User: The target is the Acinetobacter thiamine biosynthesis protein ThiS: MSEINIQIEAYGGVTRFLPAETIHLKVENPIQVEQVLNQLIKKHPQAEQAVSLCACAIGENIISRQNTIDLDCTLVLLSPVAGG

The starting nanobody, numbered sequentially, is: QVQLVESGGGLVQAGGSLRLSCAASGFTTSRVLMNWFRRAPGKEREFVAAIFGSGGITFYTDSVQGRFTISRDHAKNTVSLQMNSLRPEDTAVYYCAASFPRGRGGAAYWGQGTRVTVSA

Co-folded model of the target and the binder:
């Protein structure tokens, strides 16, 4: 069984519901982005609504939740609608 | 020290254009989520546009889609908002904001705002 490490990097309003420390998830390889987000929400249920509204990116590219991840990476969550 | 300074606001007729600029110091704009927000009289602050990354992933609120363009000048470390086809309902104080990764509540820094008035 192979596993990969996914680092979560969050921006904007979603960060209000996530811990201060860098979040790392060990997940099955390969895995869909949606399944990674489900694991994130399972660990941080208070973030569910905010995570559901985020755009997802890897590197400089927006990706869909149906995309498959098959190597260690950073999954970026972008929540630009958070106001002050 | 993180600082954001907006400029470019003013009075313009409906249908006109303005270009807002946000000069950033103390950090590189490509490593954060850079935002424009606005506050119209008597209303809450609302999201307008955002840009992320060096290649420029962009987001816009529906009411400005196709009329406003957010962009970044790497050499000047500035973020700009080109506002075309302006309408009276675009009248607001426009704020630049930087959202940093890490931690609950994410550190957000705000500029002082620049006033845009669109006359009929």
């Amino acid at each position: 069984m192979s596993e990969i490490n996914i680092q979560i990097e969050a921006y904007g309003g979603v960060t209000r519901f996530l811990p201060a420390e860098t979040i790392h998830l060990k997940v099955e390889n390969p895995i869909q982005v949606e399944q990674v987000l489900n694991q994130l929400i399972k660990k941080h249920p208070q973030a569910e609504q905010a995570v559901s509204l985020c755009a997802c990116a890897i590197g400089e590219n927006i990706i869909s939740r149906q995309n498959t991840i098959d190597l260690d990476c950073t999954l970026v969550l972008l929540s630009p609608v958070a106001g002050g | 020290q993180v600082q954001l300074v907006e400029s470019g606001g003013g009075l313009v007729q409906a249908g006109g254009s303005l270009r807002l600029s946000c000069a950033a110091s103390g950090f590189t704009t490509s490593r954060v989520l850079m935002n424009w927000f606005r506050r119209a009289p008597g209303k809450e602050r609302e999201f307008v546009a955002a840009i992320f990354g060096s290649g420029g992933i962009t987001f816009y609120t529906d009411s400005v889609q196709g009329r406003f363009t957010i962009s970044r000048d790497h050499a000047k470390n500035t973020v700009s908002l080109q506002m075309n086809s302006l309408r009276p309902e675009d009248t607001a104080v426009y704020y630049c904001a930087a959202s940093f990764p890490r931690g609950r509540g994410g550190a957000a820094y705000w500029g002082q705002g620049t006033r845009v008035t669109v006359s009929a």

Advisor: All structures and binding effects discussed here are computed, not measured.

User: What happens with Phe52 to His and Gly106 to Ser in the binder?

Advisor: Predicted binding is greatly reduced, and no reliable complex emerges. Phe52 in CDR2 rests against target Tyr11, Val76 and Leu78, a hydrophobic patch that may suit polar histidine poorly. Gly106 in CDR3 only grazes target Thr15, but its replacement could also matter. The starting sequence remains the working design.

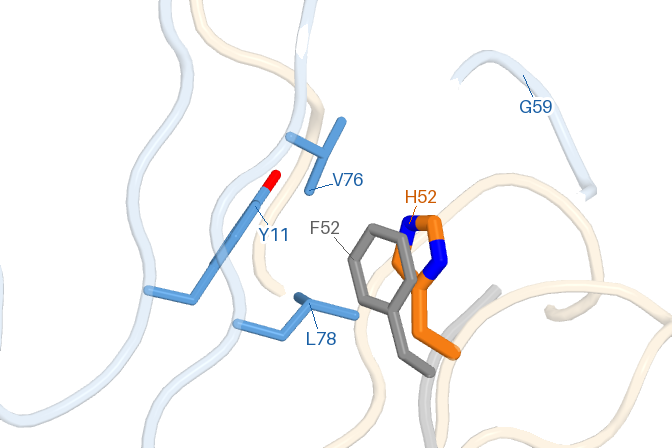
Phe52 to His, with the old side chain gray, the new one orange, and target Tyr11, Val76 and Leu78 blue. Throughout, dashed lines are the polar contacts of just the one model drawn; the text counts only contacts that most of the models share.

User: And Gly55 to Lys with Arg102 to Gly?

Advisor: Predicted binding is improved, so both enter the working design. Position 55 keeps its backbone hydrogen bond to target Glu60. Where Arg102 made little contact, Gly102 forms a backbone hydrogen bond with target Ala10, and binder Arg104 gains others with target Thr15 and Leu18. Glycine's flexibility may help CDR3 settle, though neither substitution is tested alone.

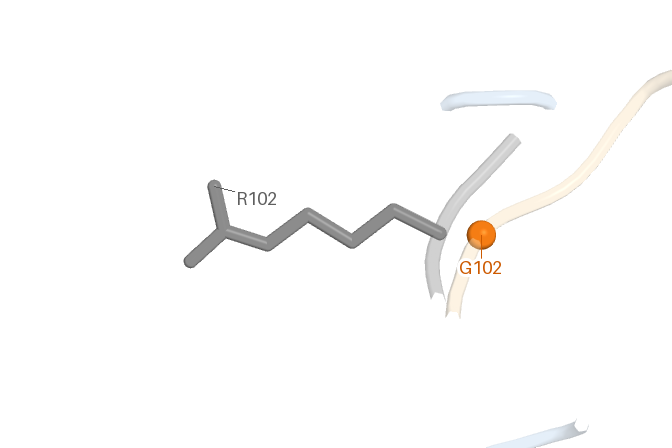
Arg102 to Gly, with no target residue near enough to draw.

User: What about Leu33 to Val, Ser54 to Asn, Pro101 to Glu and Gly102 to Ala?

Advisor: This variant is expected to be a much weaker binder, with no dependable placement. It disturbs several contacts at once: Leu33 and Pro101 pack against target Tyr11, while Ser54 and Gly102 hydrogen-bond to target Glu60 and Ala10, respectively.

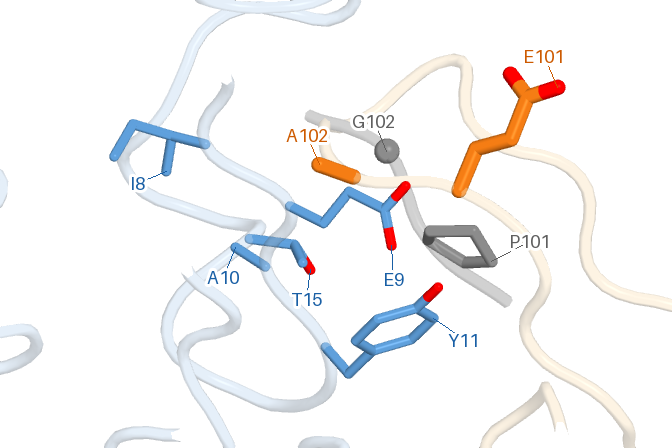
Gly102 to Ala and Pro101 to Glu near target Glu9, Ala10 and Tyr11.

User: Lys55 to Arg, Gly103 to Ile, Arg104 to Tyr and Gly106 to Phe?

Advisor: Predicted binding is sharply reduced, leaving the pose uncertain. In the working design, this CDR3 stretch binds target Thr15 and Leu18 through its backbone. Bulky replacements for two glycines may prevent that loop shape.

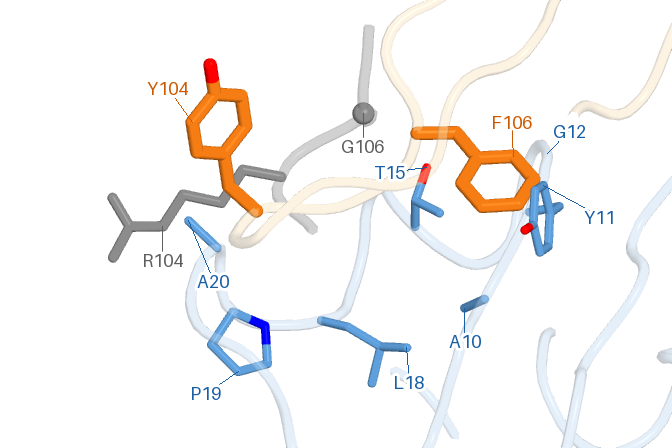
Arg104 to Tyr and Gly106 to Phe, overlaid on the earlier pose near target Thr15, Leu18 and Ala20.

User: How do Leu33 to Trp, Ser99 to Tyr, Arg104 to Val and Gly105 to Tyr fare?

Advisor: A far weaker binder is expected, without a credible complex. Large rings at 33 and 99 may crowd target Tyr11, and the other substitutions alter residues whose backbones bond to target Thr15.

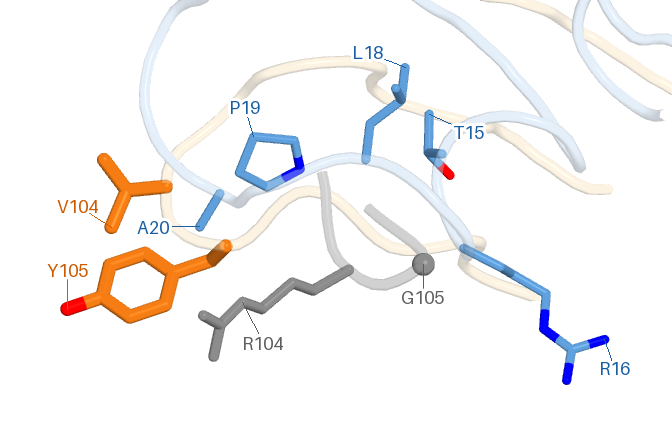
Gly105 to Tyr and Arg104 to Val, overlaid on the earlier pose near target Thr15, Leu18 and Pro19.

User: Val32 to Met with Lys55 to Tyr?

Advisor: Predicted binding is greatly reduced, and the variant cannot be placed reliably. Val32 only brushes target Tyr11, and Lys55 bonds to target Glu60 through its backbone, so the contacts do not explain the loss.

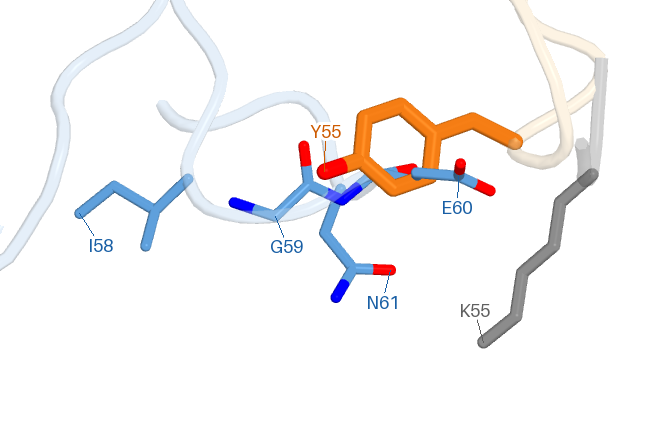
Lys55 to Tyr, overlaid on the earlier pose near target Glu60 and Asn61.

User: What follows from Ile57 to Ala, Phe59 to Ile, Gly105 to Tyr and Gly106 to Lys?

Advisor: This is expected to be a weaker binder. Ala57 still touches target Ile62 but loses Glu60, while Ile59 trades target Pro80 for Ile62. CDR3 loses its backbone bonds to target Ala10, Thr15 and Leu18, which new packing elsewhere apparently cannot offset.

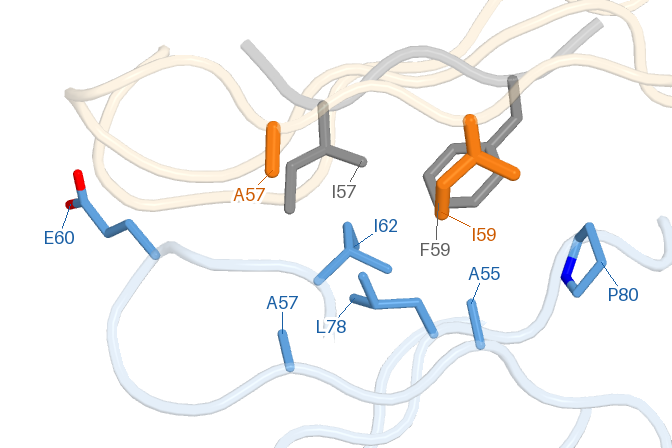
Phe59 to Ile and Ile57 to Ala beside target Glu60, Ile62, Leu78 and Pro80.

User: Phe52 to Trp and Gly105 to Asp?

Advisor: Predicted binding is essentially unchanged, and the working design stays. The larger ring keeps phenylalanine's contacts and adds target Ala57 and Glu60. However, position 105 loses its bonds to target Thr15, and binder Arg104 loses its backbone bonds too. Gain and loss may cancel.

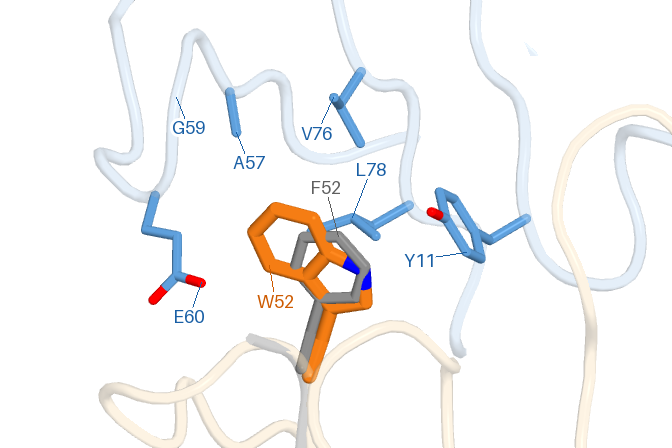
Phe52 to Trp among target Tyr11, Ala57, Glu60, Val76 and Leu78.

User: Suppose Phe52 to Trp and Gly105 to Asp come with Phe100 to Leu and Ala107 to Leu?

Advisor: Predicted binding is greatly improved, and all four join the working design. Trp52 again reaches target Glu60, Leu100 only skims target Tyr11, and Leu107 lies against target Gly12, where alanine had no lasting contact. Binder Arg31 gains a salt bridge to target Glu9, and binder Asn35 bonds to target Pro80's backbone, although several CDR3 backbone bonds disappear.

Comparison with the previous variant points to one or both leucines. Leu107 seems likelier, since a glycine leaves exposed backbone for a larger side chain to cover.

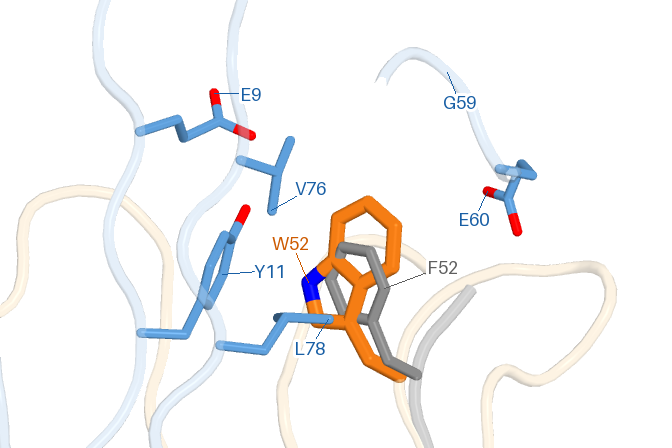
Phe52 to Trp beside target Tyr11, Glu60, Val76 and Leu78.

User: What about Trp52 to Phe with Arg104 to Pro?

Advisor: Predicted binding is reduced. Phe52 no longer reaches target Glu60, while Pro104 retains contact with target Ala20. The smaller ring may be responsible, though proline could also constrain the loop.

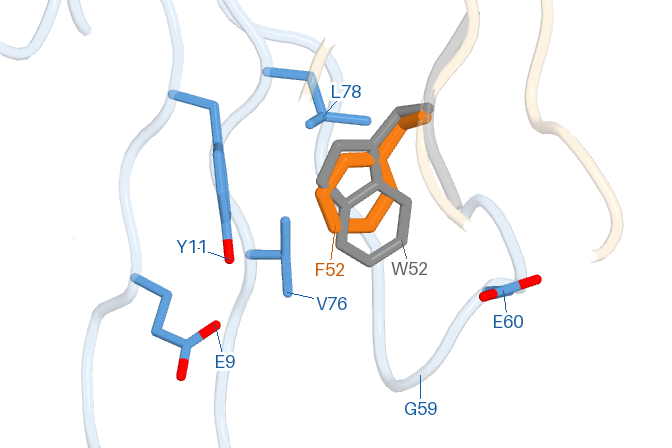
Trp52 to Phe beside target Tyr11, Glu60, Val76 and Leu78.

User: And Trp52 to Phe with Leu107 to Ala?

Advisor: That pair is expected to make a much weaker binder. Packing against target Glu60 and Gly12 is lost, as are binder Asn35's bond to target Pro80 and binder Ser99's packing against target Tyr11. The drop exceeds the previous variant's, supporting a role for Leu107.

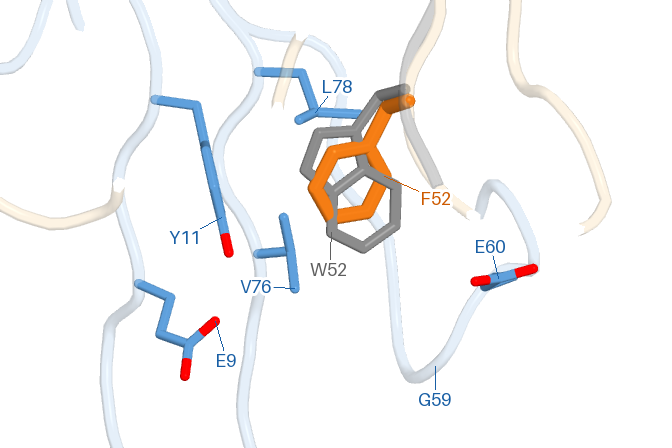
Trp52 to Phe with target Glu9, Tyr11, Glu60 and Leu78.

User: Leu33 to Ile, Ala50 to Ile, Ile57 to Asn and Leu107 to Gln?

Advisor: Predicted binding is severely reduced, with no trustworthy pose. Polar amides may be poor replacements for hydrophobic contacts with target Ile62, Leu78 and Gly12. The branched isoleucines could also fit badly near target Pro80.

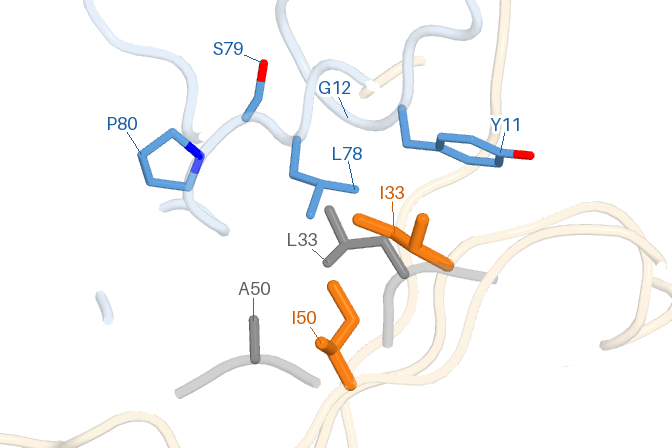
Leu33 to Ile and Ala50 to Ile near target Tyr11, Leu78 and Pro80.

User: How about Gly53 to Tyr and Asp105 to Ser?

Advisor: A much weaker binder is predicted. Both positions had only marginal contacts, and neither gains a firm one. Binder Leu33 and Asn35 lose their hold on target Pro80, and binder Phe47 loses target Val81. This suggests a shifted interface, which a new bond from binder Gly103 to target Thr15 does not rescue.

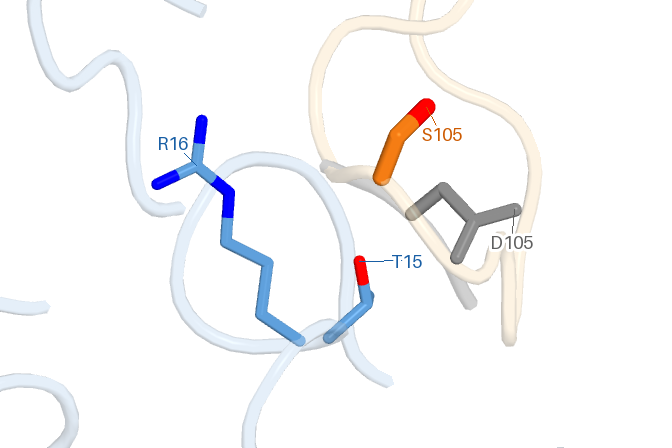
Asp105 to Ser beside target Thr15 and Arg16.

User: Ile57 to Val, Gly103 to Ile, Gly106 to Ala and Leu107 to Phe?

Advisor: Here predicted binding is reduced. The shorter Val57 loses target Leu78, Ala106 exchanges a bond to target Thr15 for packing against Gly13 and Arg16, and Phe107 still covers target Gly12. Binder Trp52 and Ser99 also lose contacts, so looser packing may be the cost.

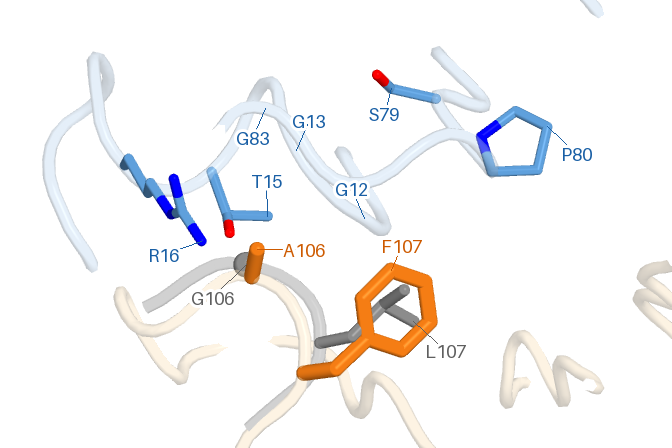
Gly106 to Ala and Leu107 to Phe near target Gly12, Gly13, Thr15 and Arg16.

User: What do Trp52 to Tyr and Asp105 to Pro do?

Advisor: They greatly reduce predicted binding, and no convincing complex forms. Tyrosine may bury a hydroxyl where tryptophan meets target Val76 and Leu78. Asp105 scarcely contacts the target, but proline could distort CDR3.

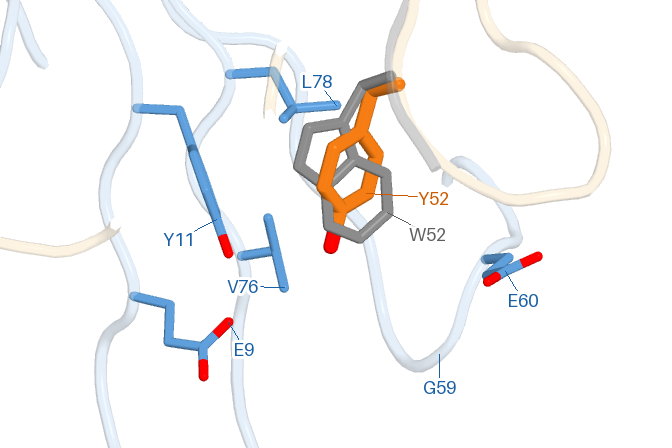
Trp52 to Tyr among target Tyr11, Glu60, Val76 and Leu78.

User: And Val32 to Ile with Leu33 to Asn?

Advisor: The variant is expected to be a far weaker binder, with its placement unresolved. Val32 is peripheral, whereas Leu33 in CDR1 sits against target Tyr11 and Pro80. A polar amide beside those rings is the likelier cause.

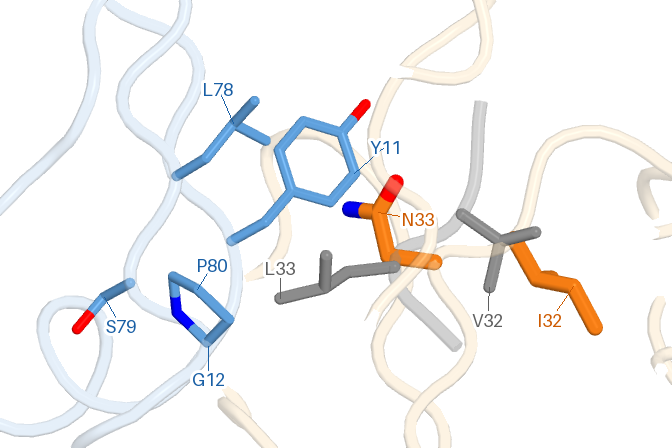
Leu33 to Asn and Val32 to Ile, overlaid on the earlier pose near target Tyr11 and Pro80.

User: Which design comes out best?

Advisor: The working design carrying Phe52 to Trp, Gly55 to Lys, Phe100 to Leu, Arg102 to Gly, Gly105 to Asp and Ala107 to Leu. Its interface is confidently modelled, and it is expected to be a much stronger binder than the start.

Its sequence is: QVQLVESGGGLVQAGGSLRLSCAASGFTTSRVLMNWFRRAPGKEREFVAAIWGSKGITFYTDSVQGRFTISRDHAKNTVSLQMNSLRPEDTAVYYCAASLPGGRDGLAYWGQGTRVTVSA

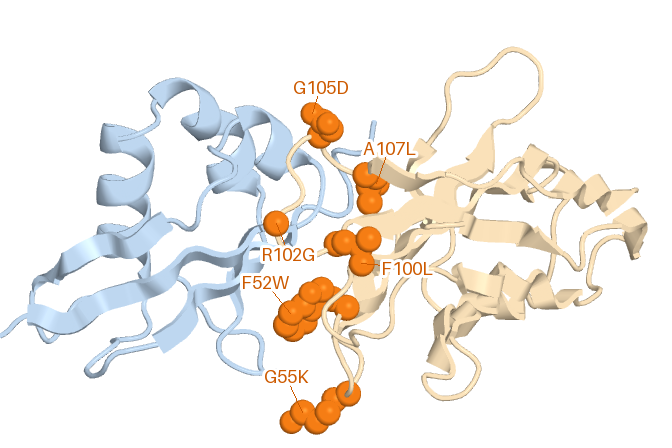
The final complex, with the target pale blue, the binder pale orange and substituted side chains as orange spheres.

User: What does this target want from a binder?

Advisor: The predictions favor hydrophobic coverage of target Tyr11, Ile62, Val76, Leu78 and Pro80, supplied by binder Leu33, Phe47, Trp52, Ile57, Phe59 and Pro101. The best combination pairs tryptophan at 52 with leucine at 107, over target Gly12. Polar contacts surround this core: binder Arg31 offers a positive charge to target Glu9, while Ser54 and the Lys55 backbone bond to target Glu60. Binder Asn35, Ser99 and Gly106 hydrogen-bond to target Pro80, Gly12 and Thr15, respectively.

The predictions disfavor polar replacements at binder positions 33, 52, 57 and 107, smaller side chains at 57 and 107, and bulk in place of Gly53, Gly103 or Gly106. Because every variant combines substitutions, these preferences for individual positions remain inferences.